# Side-chain choices in a minibinder for a bacterial GNAT acetyltransferase

The target is a bacterial acetyltransferase of the GNAT family, possibly one domain of a larger protein. The site spans several β-strands and their neighbouring helices and loops, with a mix of aromatic, aliphatic and polar side chains.

Target sequence: MIRKLQKEDLEEALLLWEEENIKAHDFINEDYWKNQMDSVREQLPQSTVYVYVNDKGQIVGFIGLIEDYIAGLFVKTTEQSKGIGKQLLDYVKNNKTKLTLEAFAKNKRAVAFYHREGFSIQDENIDEDTREKEFVMVWQRVERY

The binder has 63 residues and meets the target with an N-terminal loop and two helices.

Starting binder: MEGRYFKPRGLAIFVIGFLEEFSRRMKATGSEAERADLQRRYDHLTPFLALLLRRIEERAARQ

This is the structural model for those sequences.
């Protein structure tokens, strides 16, 4: 189920972050992600992180936020297509009126997922480190009147 | 499914944007409760920005 990240979860979340970024971004050298591990370890505790825990007590997904910016949403490859990503997003949407994220344009699967979840592309930019195109995607709560 | 968690330059841009928004809203609001909440969130983000700027500077020095 979904709960807040705890100190003892940190290394498991870091490994998930690394593995899923490498898998999703075959157009970026894996060393780009591996070289970020110390920075991510230092900065995860400074953010709001919710983890999805399966029946075996394993972390199989998480979402990290800084204010209304989604810094990351990750679901273990073997657990994808089970609605975990949607559950994590819905969990954070409950008390937000707006969410913003960046996604590499070449990560078609992630872009398609965020579109289905009510995000739309608001801007484009070129990431300085990778030289890859990114979309700025935004979700805003809609009143039905 | 995608995040570039702790990309120092990209995150710094968003954090600066939040700090600017909070500063503007603190000046505009008549609510002491809202101003206090914005000040707390502002104060939480400033050491985070300092950390990101330090990481940016460390990478530039390695280049």

All structures here are computed, and the outcomes come from predictions of interface quality, with no affinity measured. Each variant is made from and compared with the best design so far, called the reference.

## The helix faces at target Glu42 and Glu102

L51H, in helix 2, leaves predicted affinity about the same. Binder Leu51 rests against target Glu42, and histidine keeps that contact while adding a hydrogen bond to it. The new bond brings no evident benefit, and leucine stays.

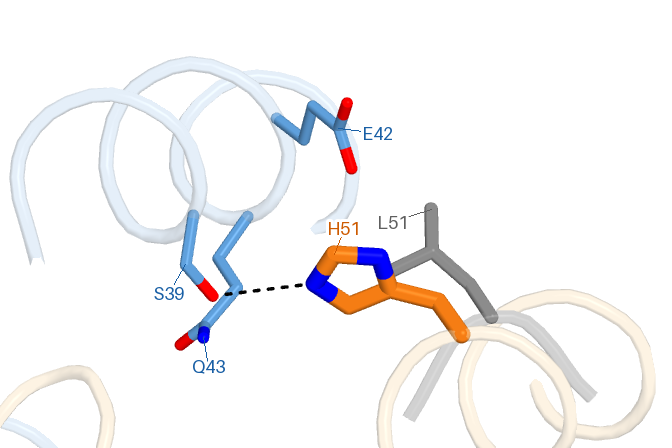
L51H beside target Ser39, Glu42 and Gln43, with the old side chain gray, the new one orange and target residues blue. These views use one predicted model apiece and draw its polar contacts as dashes; a bond that most other predictions lack is treated as absent in the text.

F14Y, in helix 1, improves the modelled interface and becomes the reference. Binder Phe14 lies across target strand residues Tyr69, Thr100 and Glu102. Tyrosine preserves this footprint and hydrogen-bonds to Glu102, so the gain plausibly comes from giving that carboxylate a polar partner.

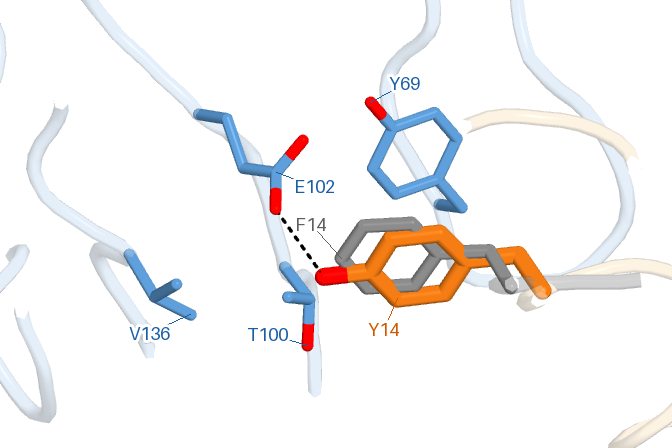
F14Y with target Tyr69, Thr100, Glu102 and Val136.

Y14R increases predicted affinity and is carried forward. Arginine gives up the contact with target Thr100, stays against Tyr69 and forms a salt bridge with Glu102. Complementing the acid's charge appears to matter more here than having an aromatic ring.

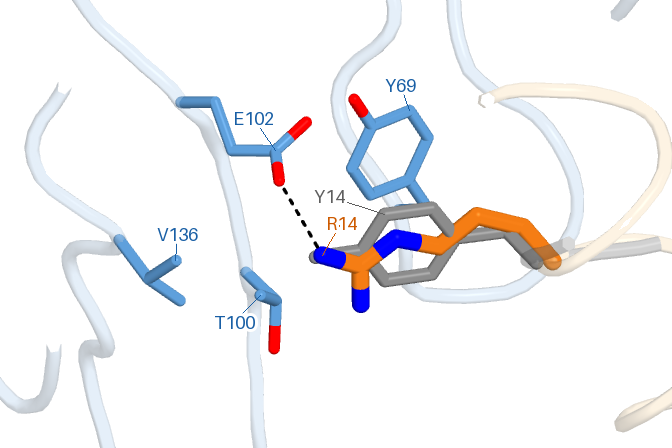
Y14R with target Tyr69, Thr100, Glu102 and Val136.

R55Q, in helix 2, ranks higher and is kept. Binder Arg55 forms a salt bridge with target Glu42 and a hydrogen bond to the Asp38 backbone. Glutamine instead hydrogen-bonds to Glu42, Gln43 and the Ser39 backbone. A shorter amide, able to both donate and accept hydrogen bonds, may fit this polar helix surface better.

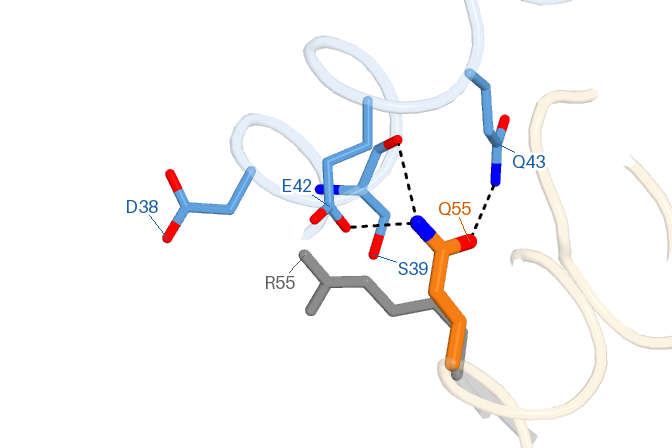
R55Q among target Asp38, Ser39, Glu42 and Gln43.

## The N-terminal loop and its flanking helices

With R4Y, in the loop, the ranking holds steady. Binder Arg4 forms salt bridges with target Asp127 and Glu134, whereas tyrosine touches Ala71 and hydrogen-bonds to Glu102. Binder Lys7 picks up a bridge to Glu134, which may offset the loss. The reference keeps Arg4.

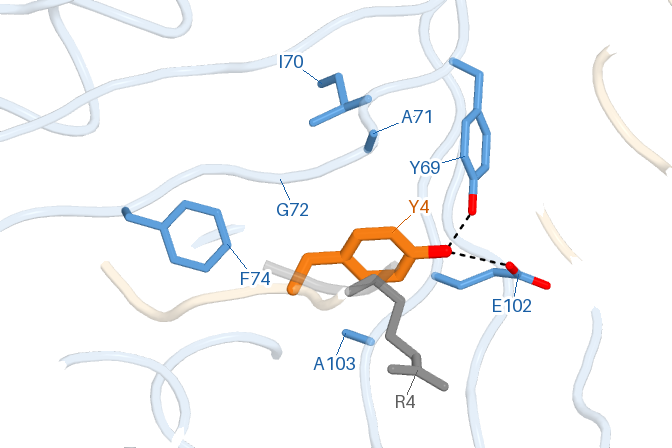
R4Y near target Tyr69, Ala71, Glu102 and Ala103.

R54N makes little difference to predicted affinity and is not adopted. On helix 2, Arg54 pairs with target Glu42, while the shorter asparagine finds no lasting partner. That salt bridge seems dispensable, as charge pairs competing with water often are.

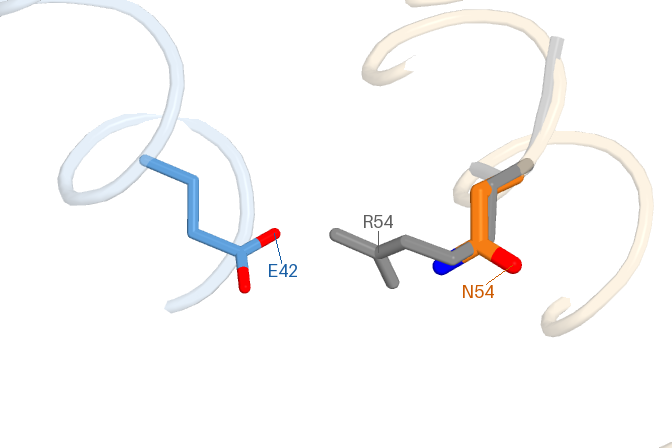
R54N opposite target Glu42.

Y5Q is expected to give a weaker binder, so Tyr5 stays. In the reference, this loop tyrosine hydrogen-bonds to target Asp127 and Glu134. Glutamine sits instead among Tyr32, Trp33 and Phe104, bonding to Tyr32. These contacts apparently fail to replace what the larger phenolic side chain offers.

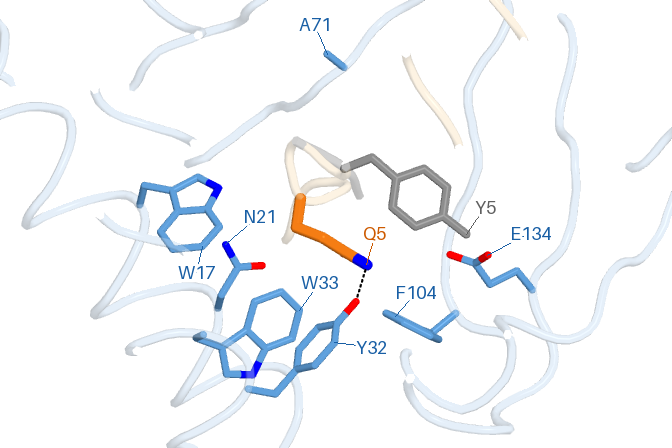
Y5Q with target Tyr32, Trp33, Phe104 and Glu134.

L51Y ranks lower and is set aside. Like histidine at this helix 2 position, tyrosine retains leucine's contact with target Glu42 and adds a hydrogen bond, so the local contacts do not explain the decline. The extra bulk may be responsible, and binder Phe6 also loses touch with target Leu44 and Ala71.

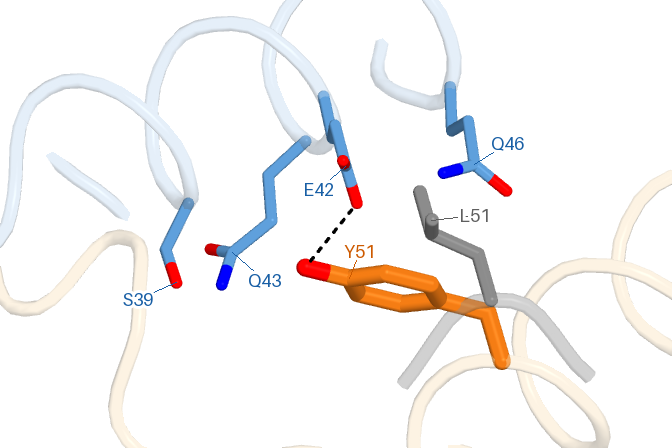
L51Y beside target Ser39, Glu42, Gln43 and Gln46.

The modelled interface deteriorates with L11M, in helix 1. Binder Leu11 only grazes target Gln43, Ile66, Tyr69 and Ala71, while methionine settles more firmly against Gln43 and Ile66. The binder loop also shifts, with Tyr5 replacing Phe6 against target Val40. The cause of the decline is unclear, and leucine remains.

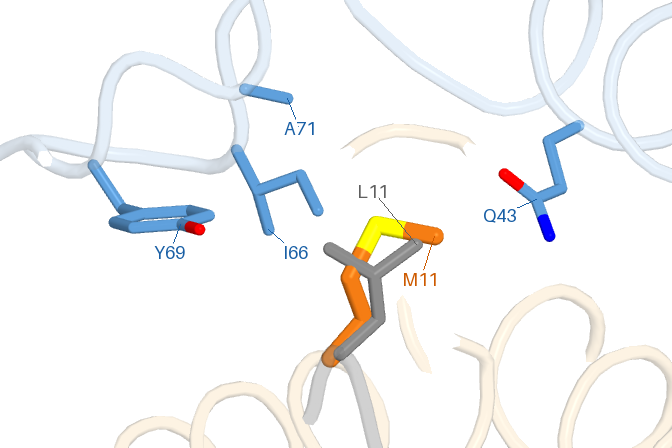
L11M with target Gln43, Ile66, Tyr69 and Ala71.

R59S ranks level with the reference and is not carried forward. Near the end of helix 2, Arg59 forms a salt bridge with target Asp129, and serine makes no persistent contact. This peripheral pair probably contributes little.

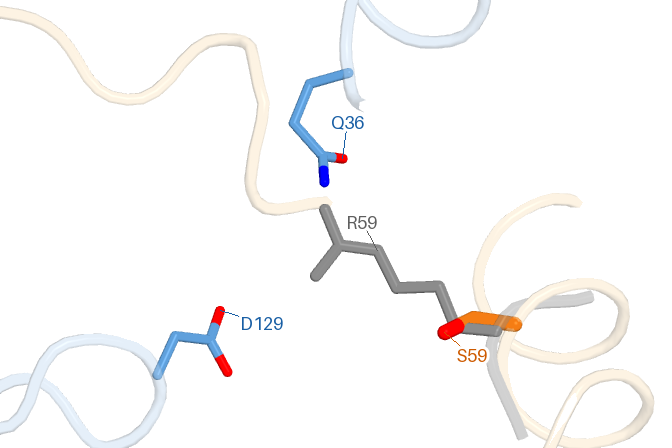
R59S near target Gln36 and Asp129.

## Along the target's strands and their adjoining loops

Predicted affinity decreases with E2Q+F6Y+F22S, and none of these substitutions is kept. In the binder loop, Gln2 preserves glutamate's hydrogen bonds to target His25 and Asn107 but loses the bond to the Phe104 backbone. Tyr6 leaves the Val40, Gln43, Leu44 and Ala71 surface that Phe6 occupies, turning toward target Tyr32, Trp33 and Gln36. In helix 1, Ser22 loses phenylalanine's contact with target Glu67. Because the changes come together, none can be singled out.

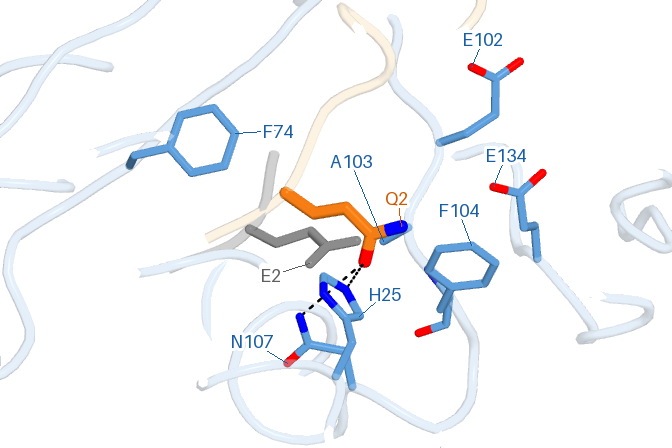
The E2Q substitution with target His25, Ala103, Phe104 and Asn107.

E2S leaves the modelled interface about as good as before. Serine drops glutamate's hydrogen bonds to target His25, Asn107 and the Phe104 backbone, keeps the main-chain pairing with Leu73 and bonds to Tyr114. The glutamate's polar network therefore looks replaceable, though the reference is unchanged.

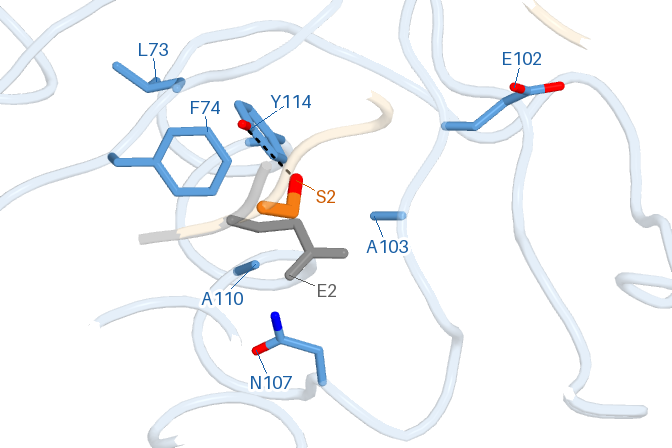
E2S with target Leu73, Ala103, Asn107 and Tyr114.

F18I, in helix 1, has no clear effect on the ranking. Binder Phe18 covers target Ile66, Glu67, Asp68 and Tyr69, while isoleucine reaches only Glu67. New contacts from binder Met1 to target Phe74 and Val75 might compensate, or the ring's broad coverage may be unnecessary. Phe18 is retained.

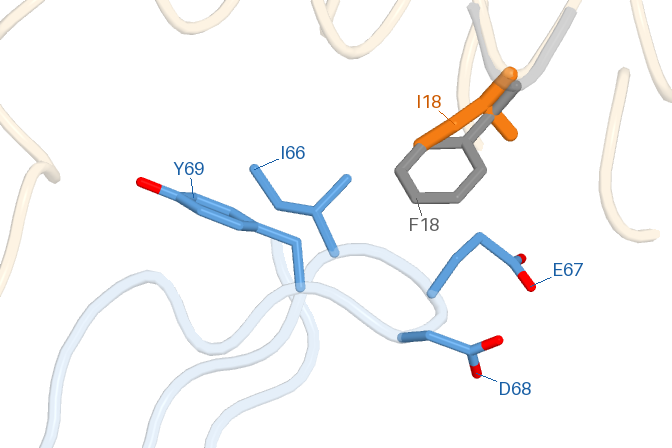
F18I against target Ile66, Glu67, Asp68 and Tyr69.

R4K is expected to bind about as well as the reference and is not adopted. Despite its positive charge, lysine does not reproduce arginine's salt bridges to target Asp127 and Glu134, and simply leans on Glu102. Together with R4Y, this suggests that loop position 4 need not supply those bridges.

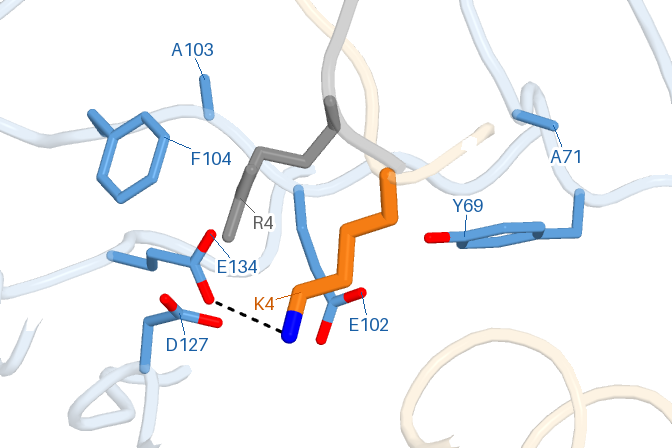
R4K near target Glu102, Phe104, Asp127 and Glu134.

F22Q decreases predicted affinity, so Phe22 stays in helix 1. Its ring lies against target Glu67, and glutamine replaces that packing with a hydrogen bond. Glutamate has methylene groups as well as a charged tip, and covering them may be worth more here than bonding to the residue.

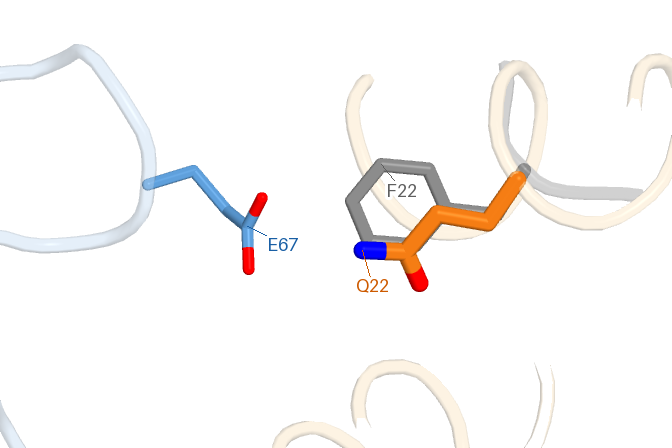
F22Q beside target Glu67.

## Around target Gln43 and the Asp127 loop

F6G, in the binder loop, ranks higher and becomes the reference. Phe6 contacts target Trp17, Val40, Gln43, Leu44 and Ala71, while glycine retains only the backbone hydrogen bond to Gln43. Binder Tyr5 now reaches Val40, as it does in the starting design. One reading is that the neighbouring rings compete for a pocket, and that a flexible glycine lets Tyr5 settle there.

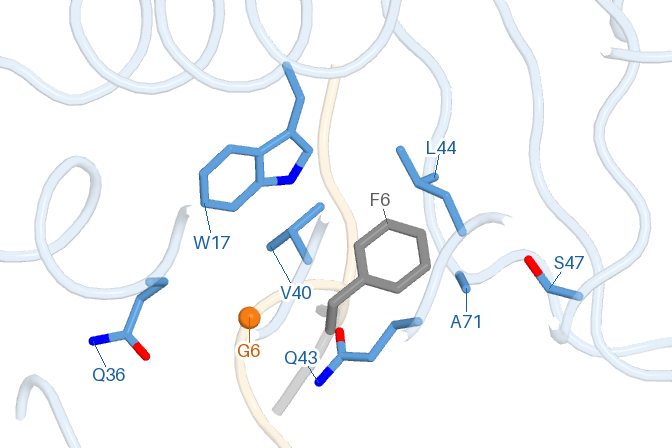
F6G with target Trp17, Val40, Gln43, Leu44 and Ala71.

E2S+R4S+I13R is expected to make a stronger binder, and all three substitutions are carried forward. In the loop, Ser2 touches target Ala103 but loses glutamate's hydrogen bonds. Ser4 trades arginine's salt bridges for hydrogen bonds to target Tyr69 and Glu102, preserving the backbone pairing with Ala71. In helix 1, Arg13 forms a salt bridge with target Glu128, where isoleucine has no regular partner. E2S alone is neutral on an earlier reference, but no variant isolates the source of this gain.

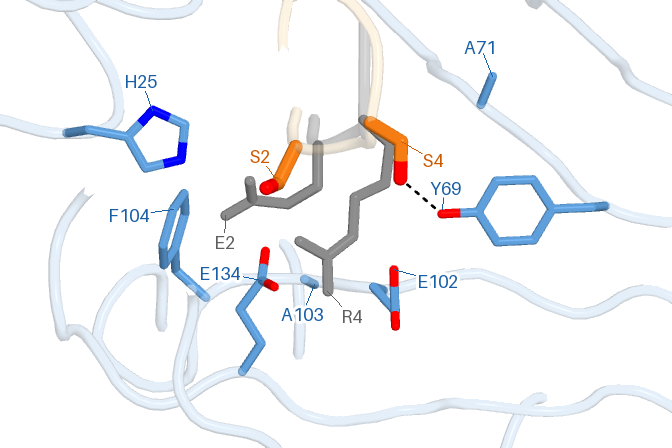
E2S+R4S with target His25, Tyr69, Ala71, Glu102 and Ala103.

Predicted affinity is essentially unchanged by Q55H, in helix 2. Histidine keeps glutamine's hydrogen bonds to target Glu42 and Gln43 and still touches Ser39, though without bonding to its backbone. Either mid-sized polar side chain seems to serve, and Gln55 stays.

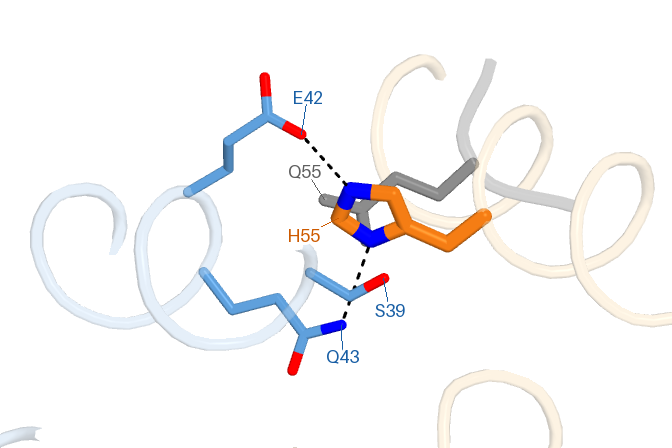
Q55H among target Ser39, Glu42 and Gln43.

K7N, in the loop, ranks alongside the reference and is not kept. Lysine's salt bridges to target Asp127 and Glu134 give way to a hydrogen bond with Asp127. Binder Met1 also moves from target Leu73 and Phe113 toward Glu102, Ala103 and Phe104. The loop appears to have alternative arrangements of similar quality.

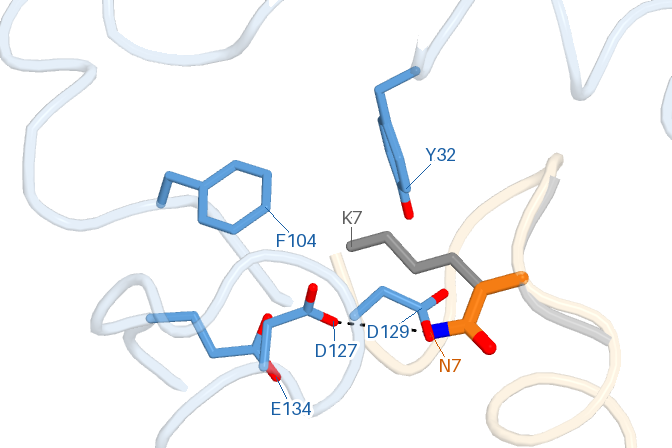
K7N near target Phe104, Asp127, Asp129 and Glu134.

## The interface as a whole

The best design carries E2S+R4S+F6G+I13R+F14R+R55Q relative to the start. It ranks far higher than the starting binder, and its interface is predicted with confidence.

Final binder: MSGSYGKPRGLARRVIGFLEEFSRRMKATGSEAERADLQRRYDHLTPFLALLLRQIEERAARQ

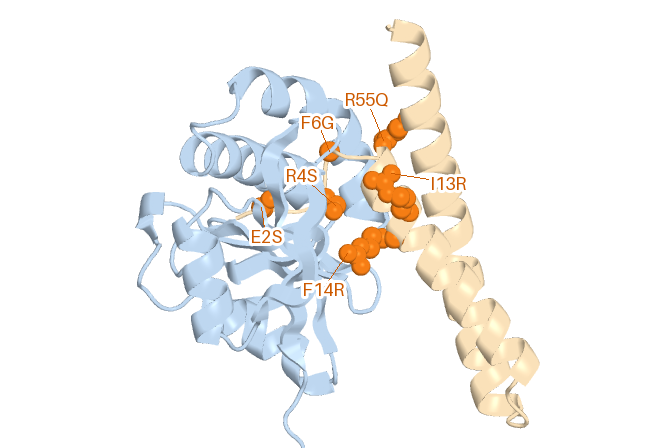
The final complex, with the target pale blue, the binder pale orange and side chains that differ from the start as orange spheres.

The predictions favor an N-terminal loop whose backbone pairs with the target strand at Ala71 and Leu73. They favor tyrosine at binder position 5, which in the final model sits among target Trp17, Val40, Leu44 and Ala71 and hydrogen-bonds to Ser47, with glycine beside it at position 6. Serines suit positions 2 and 4, at least in combination with an arginine at 13 that reaches target Glu128.

On helix 1, position 14 does best with arginine against target Tyr69 and Glu102, followed by tyrosine and then phenylalanine. Hydrophobic side chains at binder positions 18 and 22 cover the region around target Glu67, with isoleucine tolerated at 18. On helix 2, glutamine or histidine at 55 suits target Ser39, Glu42 and Gln43. Binder Arg41 pairs with target Glu67, and binder Phe48 lies against target Gln43, Gln46 and Ile66, but neither position is varied.

The predictions argue against glutamine at binder positions 5 and 22, methionine at 11 and tyrosine at 51. They also give little support to adding positive charge wherever the target is acidic, since the salt bridges from positions 4, 7, 54 and 59 can each be given up with little predicted cost.